Interviewer: The binder covers a mostly helical, glutamate-rich surface on a putative zinc-finger domain-containing protein from Mycobacteriales.

The target is: MDCQDLVELVTAYLEDDMDPDARARFETHLGECSGCATYLEQIEQTVHTLGALPPEELDPALRDRLLDAFREWR

The starting antibody Fv is: VH: QVQLQESGPGLVAPSQSLSITCTVSGFPMRYYFINWVRQPPGKGLEWLGMIIGERVTYYNSALKSRLSISKDNSKSQVFLKMNSLHTDDTARYYCARTGNNALEYWGQGTTLTVSS VL: DIVLTQSPASLSASVGETVTITCRASGNIDNNLAWYQQKQGKSPQLLVYYADNLEDGVPSRFSGSGSGTQYSLKINSLQPDDFGSYYCQHHGGNSVTFGGGTKLEIK

Structure prediction before any mutation:
């Protein structure tokens, strides 16, 4: 698994939507690459912040575009 | 600001069980391997095990039967439990965080003495 | 399981000299090797990761090299503050191993 592979799987990992073998490979890469671990920290904080906003304060389509933009970050 | 700090009982009798706590701060523990490493007086470093995610653990195969590593992500704490202590278990115990397949950040260590 | 054999076990050298410490792995570890310095009474400190990448804040007189099963730590222009113990380390996907250590004494 390389950094690009990890970035494509971040959402599945954060939502606990991975089989045990895929999760193990993902976590092995977190140990191999400090940049990827930091990236997950930043993504999780952004997702947590967006999810805490009242629905009336943020357009759902805008929220989804922001989350997708962070998926492309590496 | 990344910090790790070990705490433990200091002195324990042989045959008893031990629990040592690693408290971390400055990072979300879930995304990092947290390792336990010990060093007997005047001797080298010995890896004991590590934990990542919710509860995925790996152990030194020679010590696995006596070791248990667990964590509480909400309290930022990792626990080392060791059963059936011997005087040979006298050592300084460290926790350390993996980064780039190295142990990048270390606690100061806590000394365990096993003595009758 | 990977076994790391460090040599020499101890070494005496003078300030200003260049020293080399070696680490041999029992199998190919693909540069997954780190070096640590430990001063007496202190926690180990990372010097080098992935065989030849210098950790931030480590003086440039330290360097790592090697590949496959053979790795080295070189200390140029040895300083009094460099005495202590040195360890190599391999991190696999599911295990970590240390070398036996090298004690560096300044003459």
């Amino acid at each position: 698994m390389d950094c690009q592979d990890l970035v494509e799987l971040v959402t599945a990992y954060l939502e606990d939507d991975m089989d045990p073998d895929a999760r193990a490979r993902f976590e092995t890469h977190l140990g191999e690459c400090s940049g990827c671990a930091t990236y997950l920290e930043q993504i999780e904080q952004t997702v947590h912040t967006l999810g805490a906003l009242p629905p009336e304060e943020l357009d759902p389509a805008l929220r989804d575009r922001l989350l997708d933009a962070f998926r492309e970050w590496r | 600001q990344v910090q790790l700090q070990e705490s433990g009982p200091g002195l324990v009798a042989p045959s008893q069980s031990l629990s040592i706590t690693c408290t971390v701060s400055g990072f979300p523990m879930r995304y990092y391997f947290i390792n336990w490493v010990r060093q007997p007086p005047g001797k080298g470093l010995e890896w004991l095990g590590m934990i990542i995610g919710e509860r995925v653990t790996y152990y030194n195969s020679a010590l696995k039967s006596r070791l248990s590593i667990s964590k509480d992500n909400s309290k930022s704490q990792v626990f080392l439990k060791m059963n059936s202590l011997h005087t040979d278990d006298t050592a300084r115990y460290y926790c350390a965080r993996t980064g780039n397949n190295a142990l990048e950040y270390w606690g100061q260590g806590t000394t365990l003495t096993v003595s009758s | 399981d990977i076994v790391l054999t460090q040599s020499p076990a101890s070494l005496s050298a003078s300030v200003g000299e260049t020293v080399t410490i070696t680490c041999r792995a029992s199998g190919n570890i693909d540069n997954n090797l780190a070096w640590y310095q430990q001063k007496q009474g202190k926690s180990p400190q990372l010097l080098v990761y992935y065989a030849d990448n210098l950790e931030d804040g480590v003086p440039s007189r330290f360097s790592g090299s090697g590949s496959g099963t053979q790795y080295s730590l070189k200390i140029n222009s040895l300083q009094p503050d460099d005495f202590g113990s040195y360890y190599c380390q391999h991190h696999g996907g599911n295990s970590v191993t240390f070398g036996g250590g090298t004690k560096l004494e300044i003459k």

How should we read the comparisons?

Designer: All structures and binding outcomes here are computed, not measured. HC and LC mark the binder's heavy and light chains, each numbered sequentially.

Interviewer: The first trial changes HC threonine 98 to glutamate and HC glycine 99 to tyrosine. The threonine rests against target Gly31; the glycine grazes target Gly31 and Ser34. Is predicted binding better, worse or the same?

Designer: Far worse, with no reliable placement. There may be too little room for larger side chains.

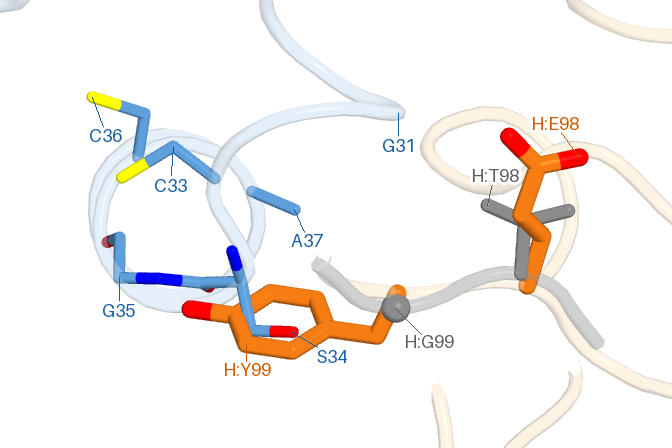
HC threonine 98 to glutamate and glycine 99 to tyrosine, overlaid on the earlier pose near target Gly31 and Ser34, with old side chains gray, new ones orange and target residues blue. Only one of the repeated predictions is pictured each time, with dashes for its possible hydrogen bonds; the discussion ignores those that don't recur across predictions.

Interviewer: Take HC phenylalanine 33 to tyrosine, asparagine 100 to tyrosine and asparagine 101 to phenylalanine. HC Phe33 touches target Glu27 and Gly31, and both asparagines hydrogen-bond to that glycine, backbone to backbone. Bad news for binding?

Designer: Yes, predicted binding suffers badly. The pose is uncertain, but added bulk could disrupt that close backbone approach.

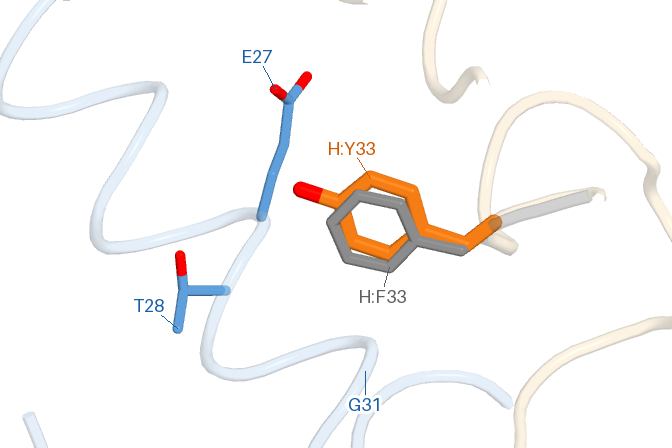
HC phenylalanine 33 to tyrosine, overlaid near target Glu27, Thr28 and Gly31.

Interviewer: Consider HC arginine 30 to lysine, threonine 98 to arginine and asparagine 101 to glycine. HC Arg30 brushes target Tyr13 and Leu14; the others meet target Gly31. Is affinity expected to increase?

Designer: No, a large decrease is expected, and no dependable pose emerges. The new arginine might crowd the interface, while glycine might loosen the loop.

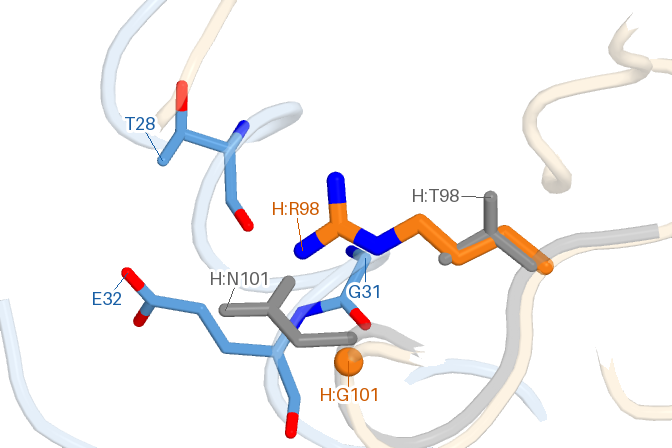
HC threonine 98 to arginine and asparagine 101 to glycine, overlaid near target Gly31 and Glu32.

Interviewer: How do HC phenylalanine 27 to leucine and threonine 98 to serine affect the favourability of binding? The ring skims target Glu41, and the threonine sits on target Gly31.

Designer: It drops sharply in the prediction. Without a trustworthy pose, contacts cannot explain why such mild substitutions cost so much.

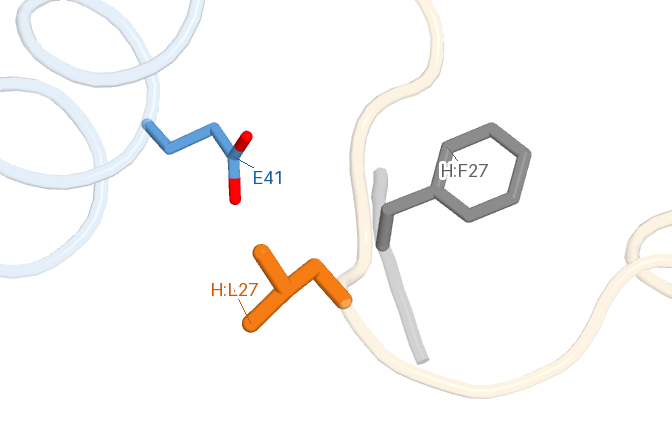
HC phenylalanine 27 to leucine, overlaid near target Glu41.

Interviewer: Next come HC tyrosine 31 to glutamate, tyrosine 32 to tryptophan and threonine 98 to arginine. HC Tyr31 lies against target Tyr13, Leu14, Leu40, Glu41 and Glu44; HC Tyr32 contacts target Ala37 and hydrogen-bonds to Glu41. Better, worse or the same?

Designer: Predicted binding is much worse, with the placement unresolved. Glutamate probably suits neither the greasy part of that patch nor its acidic edge.

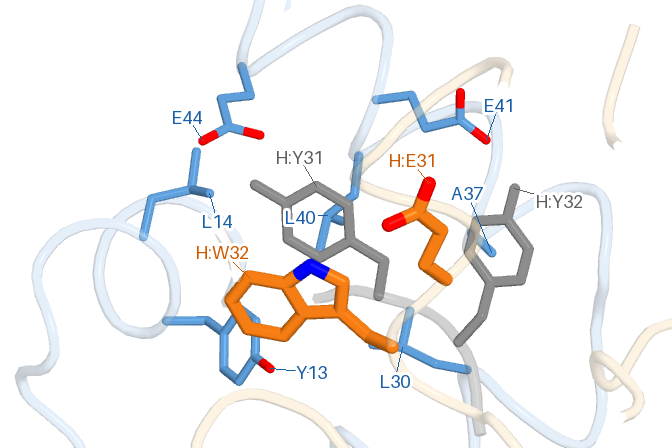
HC tyrosine 31 to glutamate and tyrosine 32 to tryptophan, overlaid near target Tyr13, Ala37 and Glu41.

Interviewer: What about HC tyrosine 31 to leucine, on that same patch, with HC glycine 53 to valine and LC glycine 93 to tyrosine? HC Gly53 grazes target Tyr13 and Glu27, and LC Gly93 grazes target Thr28. Does binding suffer?

Designer: Yes, heavily, as modelled. No convincing pose appears. Leucine may cover the patch less well than a ring, and either glycine site may be cramped.

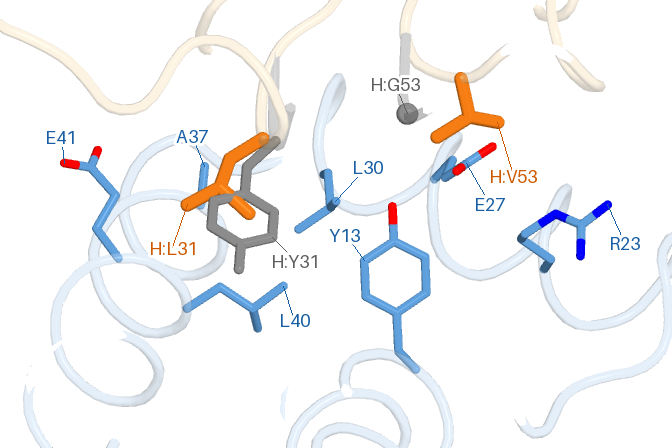
HC tyrosine 31 to leucine and glycine 53 to valine, overlaid near target Tyr13, Glu27 and Leu40.

Interviewer: Now HC phenylalanine 33 to leucine, HC glycine 53 to arginine and LC tyrosine 50 to tryptophan. Both HC residues border target Glu27, while the tyrosine hydrogen-bonds to target Glu32's backbone. Should we expect higher affinity?

Designer: No, expect much lower. The new contacts are uncertain, though losing the phenylalanine ring or the tyrosine hydroxyl could contribute.

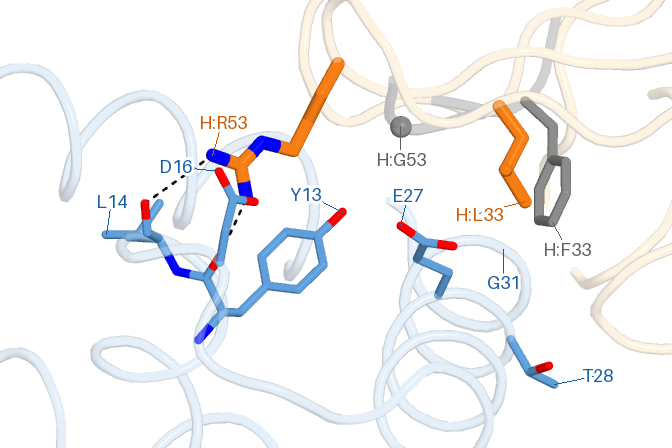
HC glycine 53 to arginine and phenylalanine 33 to leucine, near target Tyr13, Glu27 and Gly31.

Interviewer: Take HC isoleucine 52 to leucine, HC asparagine 100 to histidine and LC glycine 93 to asparagine. The isoleucine presses on target Glu27 and Leu30; HC Asn100 hydrogen-bonds with target Gly31 and Ser34. What happens to the favourability of binding?

Designer: It is computed to fall steeply, leaving no clear pose. Histidine may not reproduce asparagine's bond to the target backbone, and leucine's different branching may fit poorly.

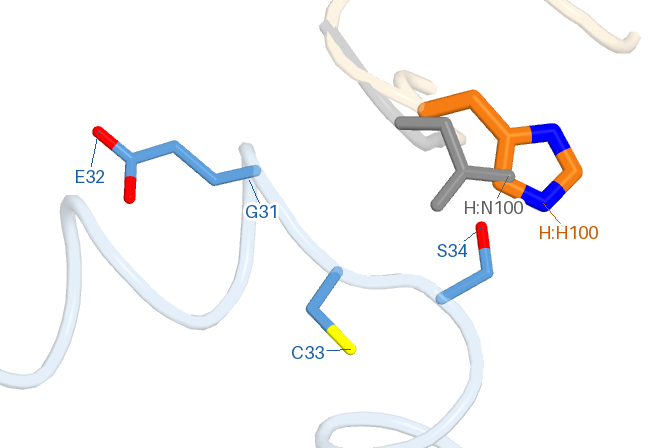
HC asparagine 100 to histidine, overlaid near target Gly31 and Ser34.

Interviewer: How do HC glycine 53 to asparagine and LC tyrosine 50 to threonine compare with the running best? The glycine scarcely reaches target Glu27; the tyrosine bonds to target Glu32.

Designer: Far worse in predicted binding, so the start remains the running best. HC Asn53 hydrogen-bonds to target Glu27, but HC Phe33 loses that residue, and LC Thr50 makes no lasting contact. HC Arg55 also approaches the similarly charged target Arg23. These costs plausibly outweigh the new bond.

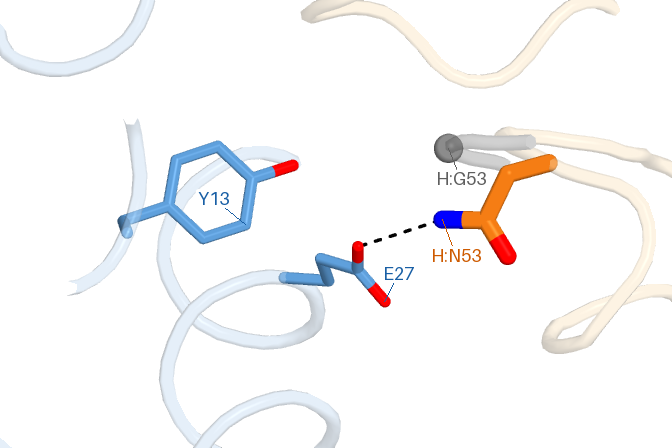
HC glycine 53 to asparagine, near target Tyr13 and Glu27.

Interviewer: Consider HC tyrosine 31 to phenylalanine and valine 56 to threonine. The tyrosine hydrogen-bonds to target Glu44, and the valine lightly touches target Glu27. Is that bad news?

Designer: No, good news: predicted binding rises, and both mutations enter the running best. HC Phe31 gives up the hydrogen bond but keeps the ring's packing, suggesting the hydroxyl is dispensable. HC Thr56 rests against target Glu27 and hydrogen-bonds to it, which valine's side chain cannot do. HC Arg30 also settles against target Leu14, bonding to its backbone, and HC Arg55 forms a salt bridge with target Asp16. Neither mutation can be credited alone.

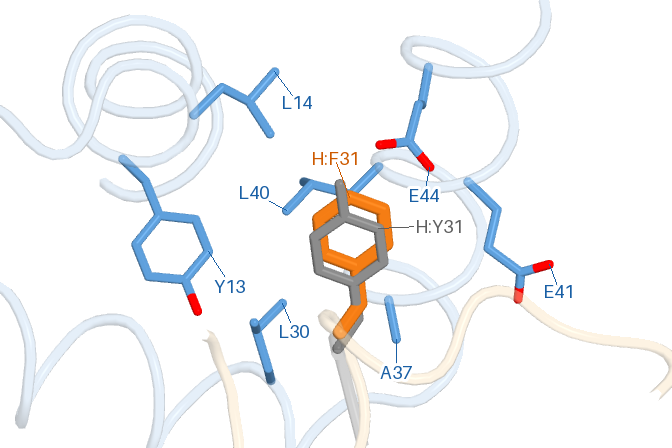
HC tyrosine 31 to phenylalanine, near target Tyr13, Leu14, Leu40 and Glu44.

Interviewer: Next are HC tyrosine 32 to asparagine and LC glycine 93 to arginine. The tyrosine contacts target Ala37 and Glu41; the glycine brushes target Thr28. Is an affinity gain expected?

Designer: No, a large loss is expected, with no credible placement. Asparagine may be too short to replace the ring's packing and hydrogen bond.

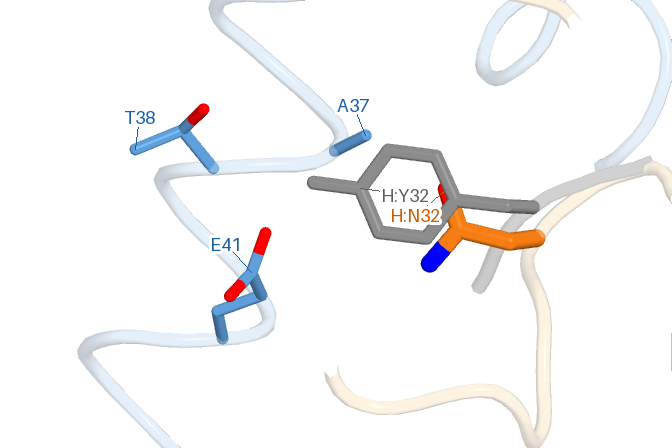
HC tyrosine 32 to asparagine, overlaid near target Ala37, Thr38 and Glu41.

Interviewer: And HC tyrosine 32 to glycine with phenylalanine 33 to isoleucine? The former ring covers target Ala37 and Glu41, the latter target Glu27 and Gly31. How does binding respond?

Designer: It is predicted to become far less favourable. The pose shifts, and both replacements only graze the target. HC Phe31 moves onto target Glu27 and Leu30, while HC Arg30 loses target Leu14. Together, the original rings seem to hold the binder in register.

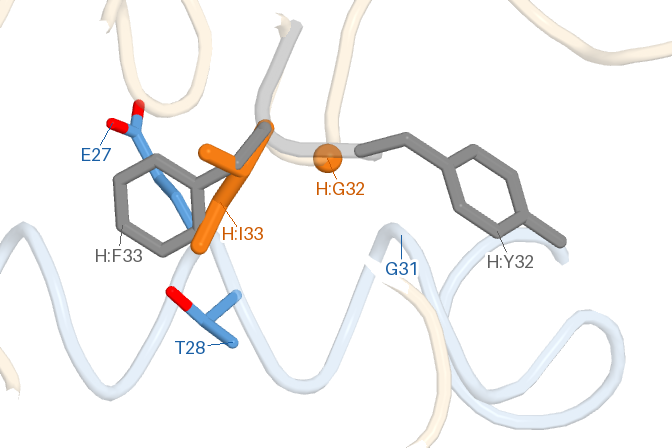
HC tyrosine 32 to glycine and phenylalanine 33 to isoleucine, with the old binder overlaid on the new pose near target Glu27, Thr28 and Gly31.

Interviewer: Take HC arginine 30 to isoleucine and phenylalanine 31 to arginine. Both original residues touch target Leu14, and the ring also covers target Tyr13 and Leu40. Better, worse or the same?

Designer: Far worse, as predicted, and the pose is doubtful. Despite nearby glutamates, a flexible charged chain may be a poor substitute for a ring among leucines.

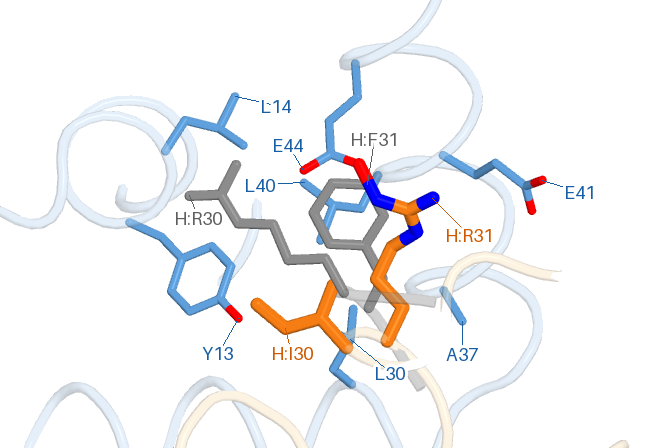
HC arginine 30 to isoleucine and phenylalanine 31 to arginine, near target Tyr13, Leu14 and Glu44.

Interviewer: Now HC proline 28 to alanine, threonine 56 to aspartate and asparagine 101 to serine. The proline touches target Glu41, the threonine bonds to target Glu27, and the asparagine meets target Gly31 and Glu32. Does this hurt binding?

Designer: No, predicted binding improves, and all three mutations carry forward. HC Ala28 adds a backbone hydrogen bond to target Glu41, presumably through the amide hydrogen that proline lacks. HC Asp56 forms a salt bridge with target Arg23, though it lies near the negative target Glu27. HC Ser101 keeps the backbone bond to target Gly31 but loses the Glu32 packing. The gains apparently outweigh the costs, though their shares are unknown.

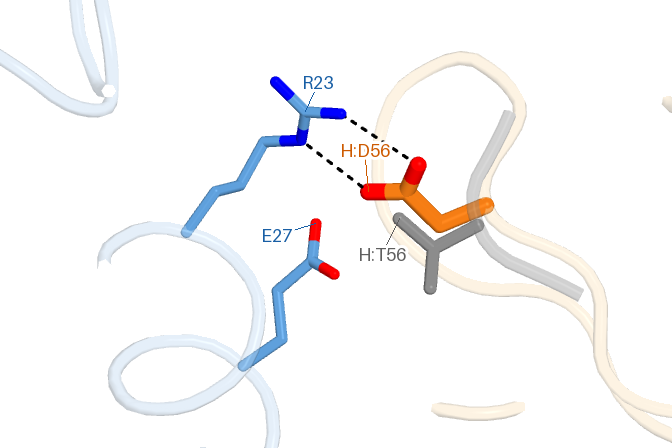
HC threonine 56 to aspartate, near target Arg23 and Glu27.

Interviewer: Consider HC phenylalanine 27 to valine and glycine 53 to methionine. The ring skims target Glu41, and the glycine target Tyr13 and Glu27. Is affinity expected to rise?

Designer: No, a steep fall is expected. HC Val27 has no stable target contact. HC Met53 leans on target Tyr13, but HC Phe31 loses that contact and HC Arg30 loses target Leu14. Methionine may displace these neighbours, and new hydrogen bonds to target Thr38 and Glu27 apparently cannot compensate.

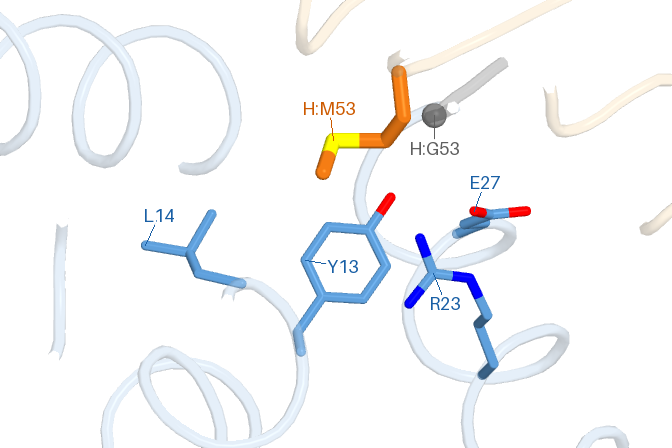
HC glycine 53 to methionine, near target Tyr13, Leu14 and Glu27.

Interviewer: Which design is best overall?

Designer: The one carrying HC Ala28, Phe31, Asp56 and Ser101. It has a confidently modelled interface and is predicted to bind far better than the start.

Its sequence is: VH: QVQLQESGPGLVAPSQSLSITCTVSGFAMRFYFINWVRQPPGKGLEWLGMIIGERDTYYNSALKSRLSISKDNSKSQVFLKMNSLHTDDTARYYCARTGNSALEYWGQGTTLTVSS VL: DIVLTQSPASLSASVGETVTITCRASGNIDNNLAWYQQKQGKSPQLLVYYADNLEDGVPSRFSGSGSGTQYSLKINSLQPDDFGSYYCQHHGGNSVTFGGGTKLEIK

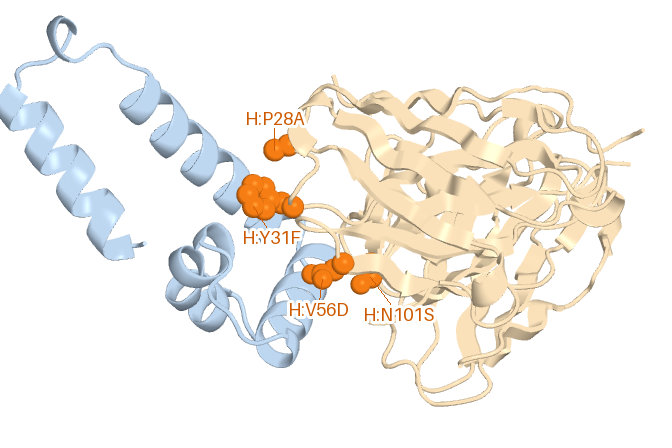
The whole final complex, with the target pale blue, the binder pale orange and side chains that differ from the start as orange spheres.

Interviewer: What does this target want from a binder?

Designer: The predictions favor an aromatic core: HC Phe31 on target Tyr13, Leu14 and Leu40, HC Tyr32 on target Ala37 and Glu41, and HC Phe33 on target Glu27 and Gly31, with hydrophobic HC Ile52 alongside. Around target Gly31, they favor compact residues, HC Thr98, Asn100 and Ser101, which likely let the backbones meet.

Around that core, they favor matched polar partners: a backbone donor at HC position 28 for target Glu41, HC Arg30 for target Leu14's backbone and Glu44, HC Asp56 for target Arg23, and LC Tyr50 for target Glu32's backbone.

They disfavor variants that remove the core rings, put charge at HC position 31, replace HC Thr98, or enlarge HC Gly53 or LC Gly93. Because every trial combines mutations, each of these preferences remains an inference.